Mutating a minibinder against an arginine repressor

The surface covered by this 90-residue minibinder belongs to the arginine repressor of Boudabousia liubingyangii and consists mostly of helices and loops, mixing nonpolar and charged side chains. Every structure and outcome here is a prediction, and none rests on a binding measurement.

Target sequence: MSRAKRLRAIKDLIDNQVIGSQSELQTALENAGFKVTQATISRDLLELGATRVRGVGGSFRYVLSGDHLKADPAFNPRRAQTTTVTIESIRIAQNQIVVRTLTGAAQFLAAAIDSLDEERILGTIAGDDTILLICENQTDANDVAEFLQNTYS

Starting binder: SFAEEMGKDYKEIYEKAKDKPDLPDHAYMLMQLAQESISALLEEEAELRRERKKGISGELRRKERKFMRRLRRIFIGFEKLKRLLMQYIQ

Computed backbone of the complex, before any changes:
Amino acid sequence: MSRAKRLRAIKDLIDNQVIGSQSELQTALENAGFKVTQATISRDLLELGATRVRGVGGSFRYVLSGDHLKADPAFNPRRAQTTTVTIESIRIAQNQIVVRTLTGAAQFLAAAIDSLDEERILGTIAGDDTILLICENQTDANDVAEFLQNTYS
Amino acid sequence: SFAEEMGKDYKEIYEKAKDKPDLPDHAYMLMQLAQESISALLEEEAELRRERKKGISGELRRKERKFMRRLRRIFIGFEKLKRLLMQYIQ
């Protein structure tokens, strides 16, 4: 499979589908006959100038830079988020969520989480590869962890 | 602004690193993450400037404090990424 064919496939997929994560993109590419790593997808997205934008309902979608005229009011390029797949694991201990990330990614991911203004998160501490989030209770921690898993994995 | 300077620094080091054949896979993932994070930060800075022109409020000050928290986090992550990338472009 040539790189040019893969890049065209990525453009076609994000233009014609609402793809909200690199995991979803990887699955779509596999269905189209391209077996690629997340690192390759990151390189391809960088080359295409693709970003992930947040909709009003909290959903995400990849768009190409300069493709802001796909003016779906639900998806605005000015709401770009740091959404690269970086979570390695999520574990819950009572009201605590422990997120393990790609080394070097924790501060970036924590900044993205801060921007969500998620009221169920009381506070967050980030290191280099670990984020600790504190929720008010276990129900909130379970719900937030599920959201993070679906959004950043 | 500090955020704009960080954006210029990122662009410069990205251009120097992107074509290095020995760059490890995780570096590309971190570069994408940094680009997305810095772009989001710059967009919010522009929005806050527009809101400030309409008048200062308690809500605006809260947004500015949240912006500074994210800026500090992104800066810490970006500085570590720069050190990683410099190993390959020098």

The binder faces the target mainly with its second and third helices. Each trial mutates the current lead, initially the starting binder, and is compared with it. All mutations are in the binder.

1. What follows from p.Leu30His, p.Glu36Gln and p.Arg73Gln together? Leu30 rests on target Leu102, Gly104 and Ala105, Glu36 hydrogen-bonds to target Thr83 and Thr84, and Arg73 contacts target Gln107, Ala110, Ala111 and Thr124 while pairing with Asp114. Predicted binding is weaker. His30 keeps only target Gly104, Gln36 loses the Thr84 bonds, and Gln73 keeps only Ala111. Lost packing and polar contacts probably both contribute.

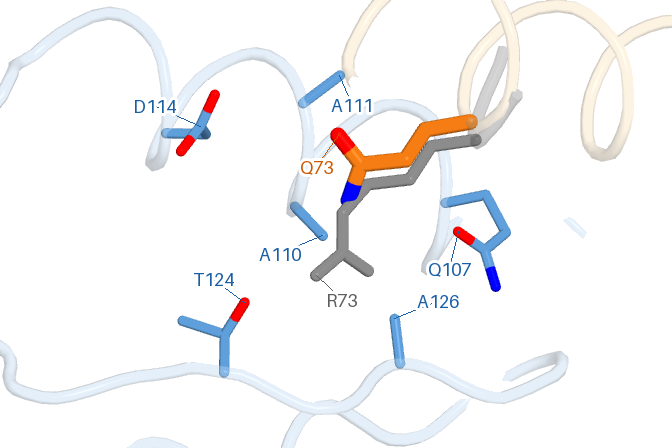
The p.Arg73Gln site, with the old side chain gray, the new one orange, and target Gln107, Ala110, Ala111, Asp114 and Thr124 blue. Throughout, dashed lines are the polar contacts of just the one model drawn; the discussion ignores those that don't recur across predictions.

2. Does p.Ala40Ser matter, given that Ala40 only grazes target Ala80? The variant is level with the current lead by the score. Ser40 brushes target Ala80 and Gln81, so its hydroxyl seems to find little to do at this edge.

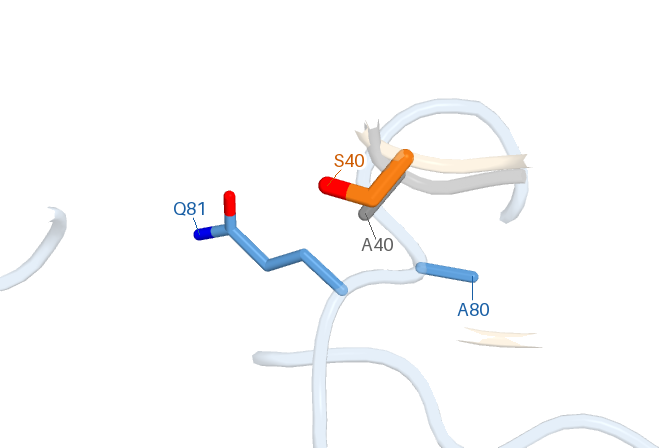
The p.Ala40Ser mutation beside target Ala80 and Gln81.

3. How do p.Tyr14Ser, p.Gly77Leu and p.Lys80Leu fare? Tyr14 lies against target Leu46, Gly77 skims target Gln107 and Phe108, and Lys80 forms a salt bridge with target Asp128. This variant is far less likely to bind, by the model. It has no reliable placement, so any cause is conjecture: Leu77 may crowd the target, and Leu80 cannot pair with an acid.

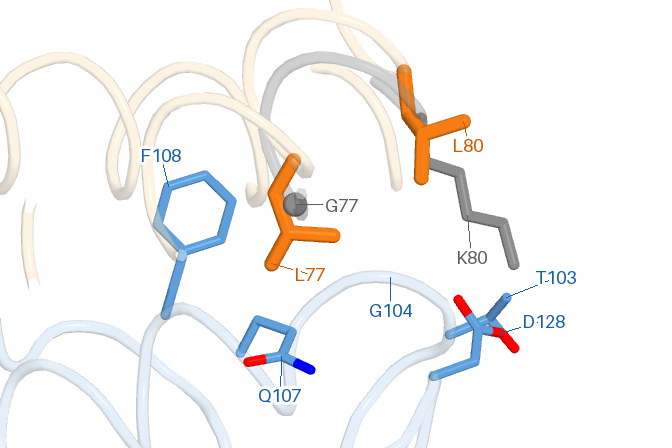
The p.Gly77Leu and p.Lys80Leu sites with target Gln107, Phe108 and Asp128.

4. What comes of p.Glu43Val, p.Lys66Glu and p.Arg70Asn? Glu43 touches target Arg78, Lys66 pairs with target Asp117, and Arg70 lies across target Ala111, Asp114 and Ser115. Predicted binding is essentially unchanged. Val43 still meets target Arg78, Glu66 sets a like charge near Asp117, and Asn70 keeps Ala111 and hydrogen-bonds to Ser115. That bond, and a new salt bridge from binder Asp25 to target Arg43, may offset the repulsion.

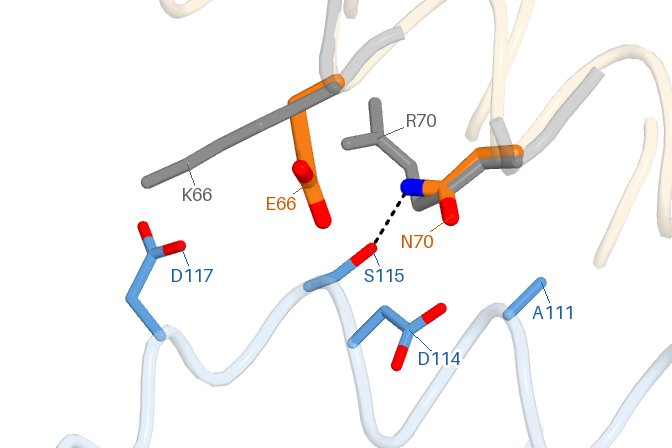
The p.Arg70Asn and p.Lys66Glu sites with target Ala111, Asp114, Ser115 and Asp117.

5. What does p.Asp25Glu do, where Asp25 sits against target Ala39? The mutation is expected to enhance affinity, and it joins the current lead. Glu25 touches the same alanine, offering the same charge on a longer side chain. The contacts do not explain the gain.

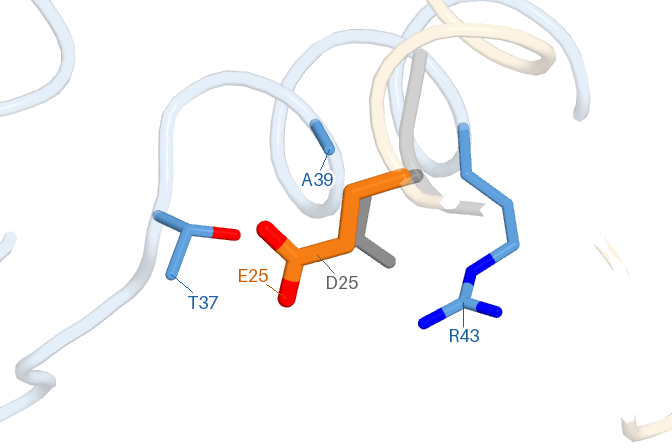
The p.Asp25Glu mutation near target Thr37, Ala39 and Arg43.

6. How does the binder respond to p.Ala34Trp, p.Glu36Asn and p.Glu43Asp? Ala34 meets target Phe108, Glu36 touches target Thr82 and bonds to the Thr83 backbone, and Glu43 is just within reach of target Arg78. The result is inferior by the score. The binder shifts: Trp34 contacts target Phe108, but binder Ile74 loses it, Asn36 drops the backbone bond, and Asp43 has no stable partner. Too much bulk at 34 or too little reach at 36 could be responsible.

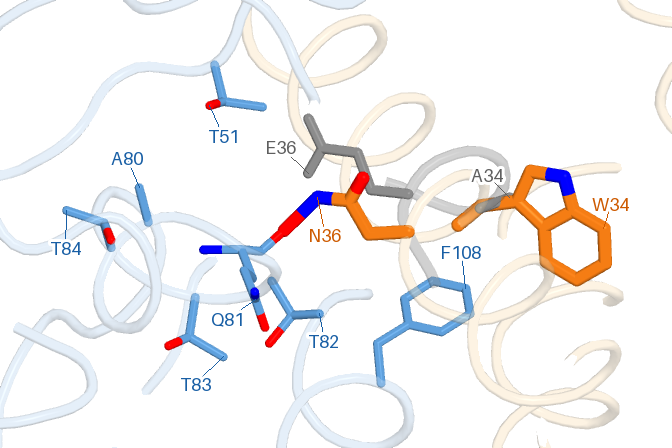
The p.Glu36Asn and p.Ala34Trp sites with target Thr82, Thr83 and Phe108.

7. What is the effect of p.Arg69Tyr, which replaces an arginine salt-bridged to target Asp114? It is expected to reduce affinity. Tyr69 makes only glancing contact with target Asp114 and Thr124. Since this is a lone mutation and new hydrogen bonds elsewhere do not compensate, the lost charge pair is the likely cause.

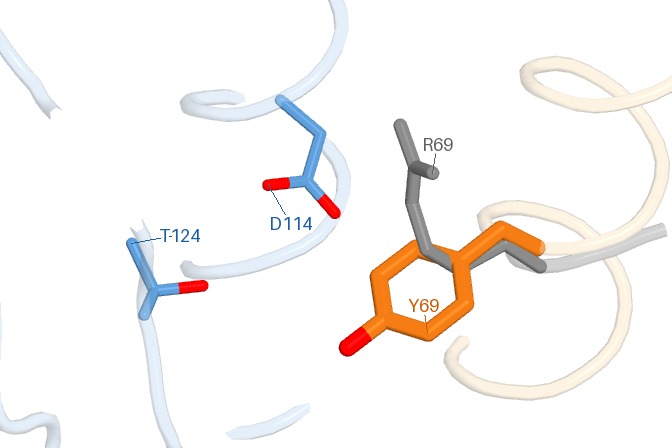
The p.Arg69Tyr mutation beside target Asp114 and Thr124.

8. Where do p.His26Arg, p.Tyr28Arg and p.Lys66Ile take the design? His26 lies on target Leu102, Tyr28 on target Arg43, and Lys66 pairs with target Asp117. Predicted binding is stronger, and all three enter the current lead. In a shifted pose, Arg26 adds packing and a backbone hydrogen bond at target Thr103, Arg28 has no consistent contact, and Ile66 rests on target Asp114 and Asp117. Binder Arg62 takes over the Asp117 salt bridge, which may make Lys66 dispensable. No single mutation can be credited.

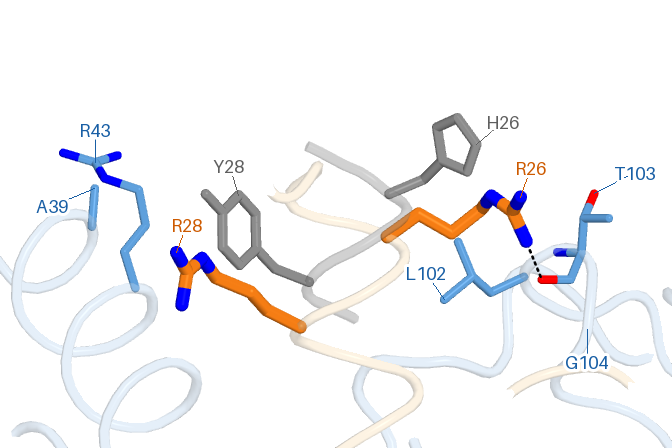
The p.His26Arg and p.Tyr28Arg sites with target Ala39, Arg43, Leu102 and Thr103.

9. What happens with p.Arg26Asn, when Arg26 contacts target Leu102 and hydrogen-bonds to the Thr103 backbone? The two designs are about equally likely to bind, by the model, and Arg26 stays. The pose moves and Asn26 retains only target Leu102, suggesting that the Thr103 bond is not essential.

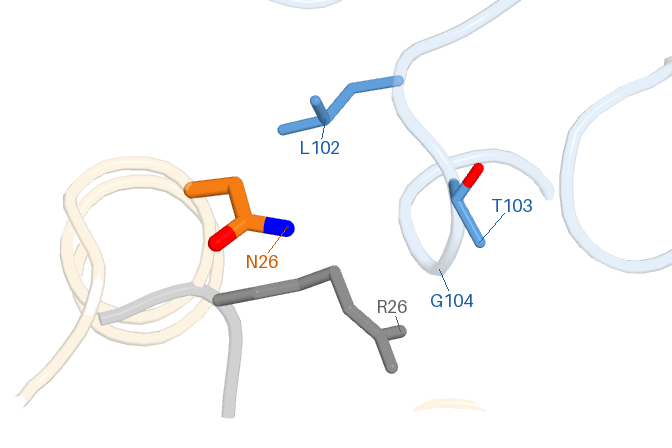
The p.Arg26Asn mutation beside target Leu102, Thr103 and Gly104.

10. How do p.Leu30Phe, p.Gln32Glu and p.Ala34Lys play out? Leu30 covers target Leu102, Gly104 and Ala105, Gln32 touches target Leu46, and Ala34 faces target Phe108. Predicted binding is much weaker. The model cannot dock the variant with confidence. A larger ring at 30 and new charges beside nonpolar target residues are plausible problems, but their effects cannot be separated.

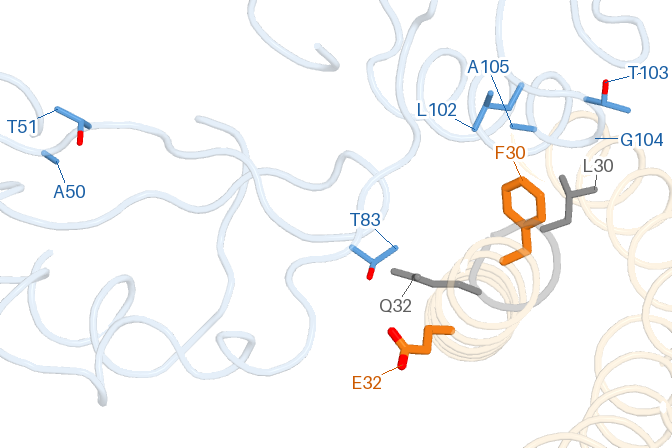
The p.Leu30Phe and p.Gln32Glu sites with target Thr51, Thr83, Leu102, Gly104 and Ala105.

11. Does the charge reversal p.Glu25Arg register, now that Glu25 has no lasting target contact? It is expected to leave affinity about the same. The pose shifts, and Arg25 also lacks a partner, so charge here appears unimportant in this arrangement. The current lead keeps Glu25.

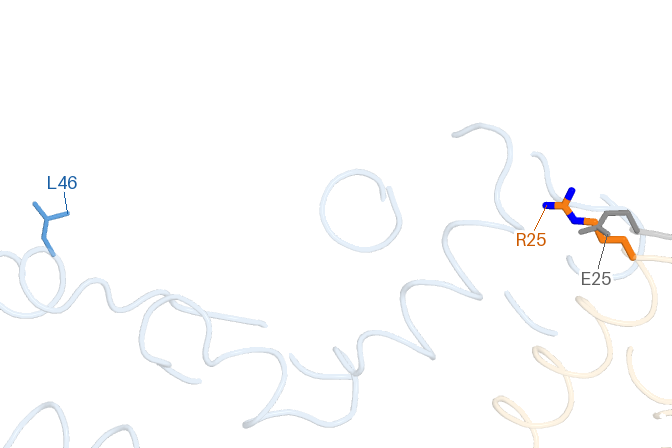
The p.Glu25Arg mutation with target Leu46.

12. What does p.Gln35His change, given that Gln35 leans on target Ser65? By the score, the variant is neither superior nor inferior. His35 makes no regular contact, and binder Glu47 loses its salt bridge to target Arg78. Both interactions therefore look expendable.

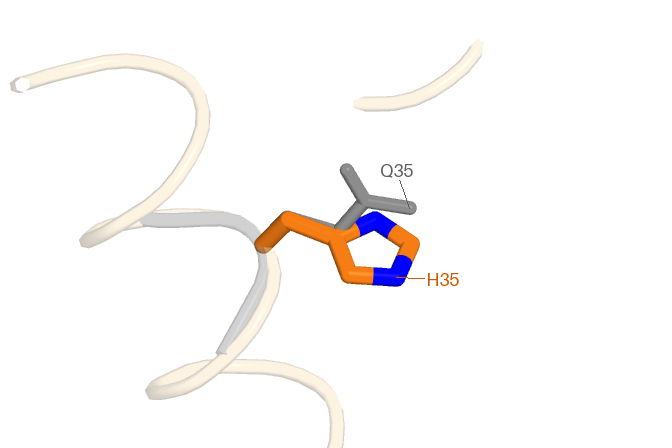
The p.Gln35His site, with the old binder overlaid on the new pose and no target residue near enough to draw.

13. How does p.Leu33Ile turn out? Leu33 nestles among target Thr82, Thr86, Ala105, Phe108 and Leu109. Predicted binding holds roughly steady, and Leu33 is retained. After a shift, Ile33 contacts target Val85 and Phe108, while binder Glu36 gains hydrogen bonds to target Thr84. The site seems to accept either aliphatic shape.

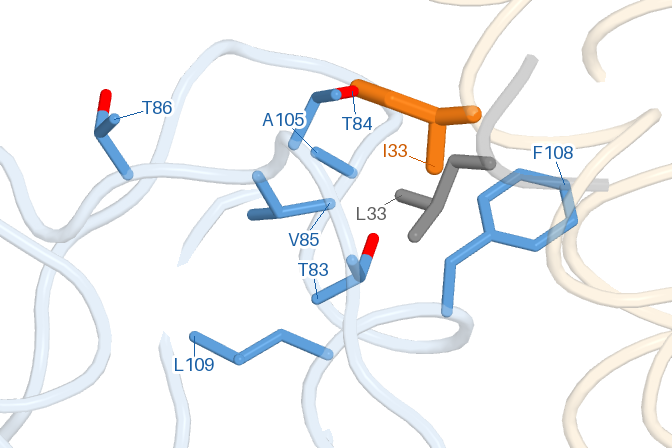
The p.Leu33Ile mutation among target Thr84, Val85, Thr86, Ala105, Phe108 and Leu109.

14. What results from p.Gln32Ile, where Gln32 rests against target Leu46? Little change in affinity is expected. The binder repositions and Ile32 has no dependable contact, so the added hydrophobicity apparently goes unused.

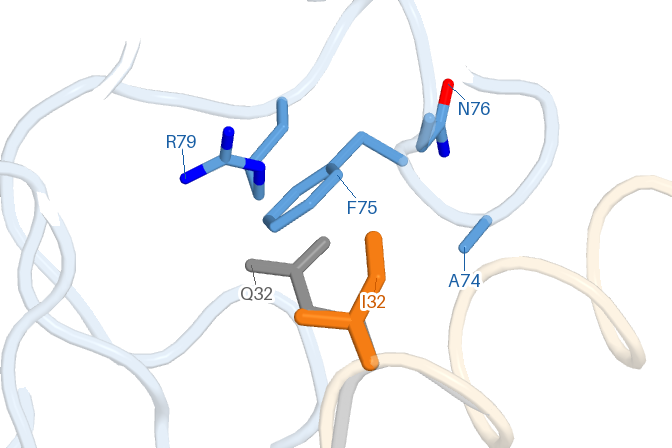
The p.Gln32Ile site with target Ala74, Phe75, Asn76 and Arg79, the old binder overlaid on the new pose.

15. What about p.Leu33Gln, p.Ala40Pro and p.Arg70Leu? Leu33 occupies its largely nonpolar site by target Phe108, Ala40 grazes target Ala80, and Arg70 spans target Ala111, Asp114 and Ser115. The variant is far inferior by the score. Gln33 touches only target Thr84 and Phe108, Pro40 has no steady partner, and Leu70 keeps just Ala111. A polar group at 33, proline within a helix and lost polar contacts at 70 could each contribute.

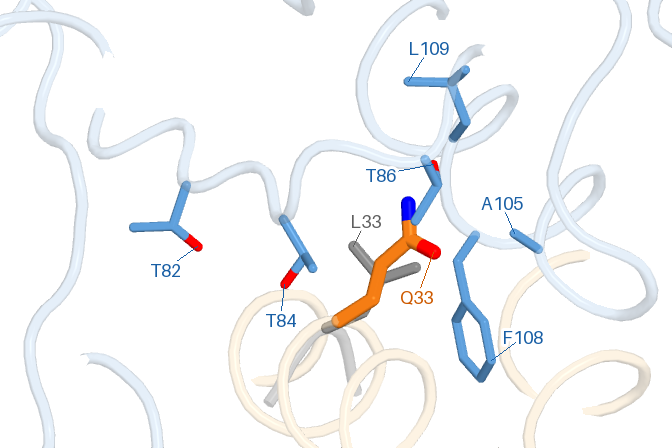
The p.Leu33Gln mutation with target Thr82, Thr84, Thr86, Ala105, Phe108 and Leu109.

16. How does the design take p.Arg26Leu, p.Ala34Arg and p.Ile76Leu? Arg26 engages target Leu102 and Thr103, Ala34 touches target Phe108, and Ile76 lies on target Gln107. The set is expected to reduce affinity sharply. No trustworthy pose emerges. Arg34 is a reasonable suspect, since tryptophan and lysine there also accompany losses, though always alongside other mutations.

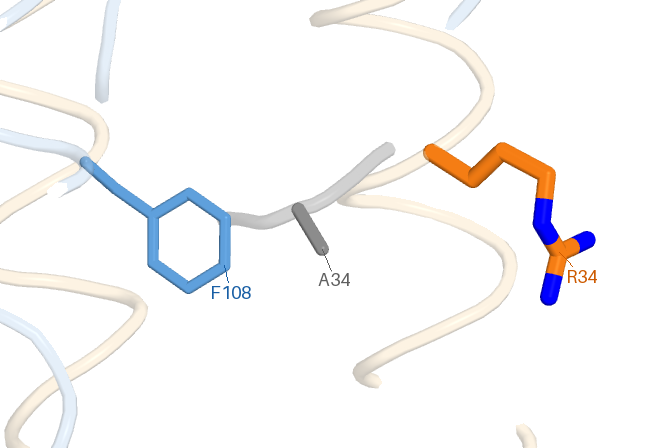
The p.Ala34Arg mutation beside target Phe108, with the variant overlaid on the earlier design's pose.

17. What do p.Ala40Gly, p.Gly77Met and p.Lys80Arg bring? Ala40 skims target Ala80, Gly77 lightly contacts target Gln107 and Phe108, and Lys80 pairs with target Asp128. By the model, this variant is much less likely to bind. Gly40 has no stable contact, Met77 presses on target Gly104, Gln107 and Phe108, and Arg80 preserves the salt bridge. The pose shifts, perhaps because bulk at 77 wedges the helix away, as leucine may in trial 3. Gly40 could also loosen its own helix.

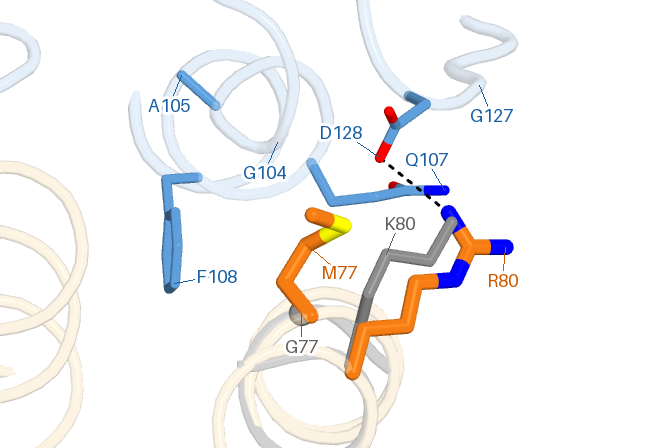
The p.Gly77Met and p.Lys80Arg sites with target Gly104, Gln107, Phe108 and Asp128, the old binder overlaid on the new pose.

The best design comes from trial 8 and carries p.Asp25Glu, p.His26Arg, p.Tyr28Arg and p.Lys66Ile. Its predicted binding is far stronger than the starting binder's, and its interface is modelled with confidence.

Final binder: SFAEEMGKDYKEIYEKAKDKPDLPERARMLMQLAQESISALLEEEAELRRERKKGISGELRRKERIFMRRLRRIFIGFEKLKRLLMQYIQ

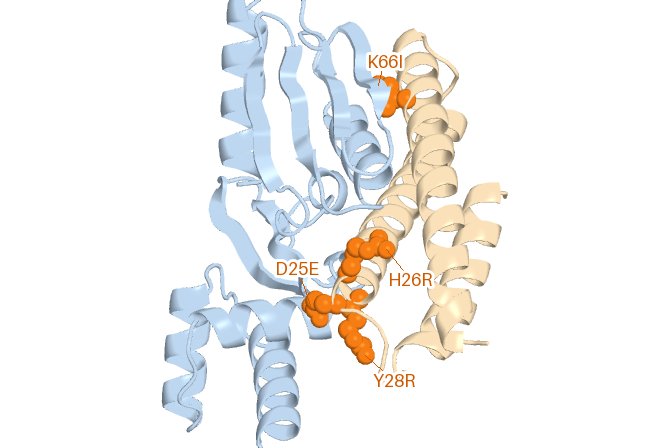
The whole final complex, with the target pale blue, the binder pale orange and the side chains that differ from the start as orange spheres.

The predictions favor a nonpolar center on the target surface from Leu102 to Ala111, supplied by binder Met29, Leu30, Leu33 and Ile74, with isoleucine also acceptable at 33. Near target Phe108, they favor keeping binder Ala34 and Gly77 small, although that evidence comes entirely from combined mutations.

Around this center, the preferred design meets target acids with basic side chains: binder Arg69 and Arg73 at Asp114, Arg62 at Asp117, and Lys80 at Asp128. Arg69 has the most direct support. Binder Glu36 provides the reach to hydrogen-bond with the backbone of target Thr83, while binder positions 25, 26, 32 and 35 tolerate the single substitutions tried on this design.

The predictions argue against removing the charge at binder position 69 and, less certainly, against polar residues at 30 or 33, large ones at 34 or 77, and proline or glycine at helical position 40.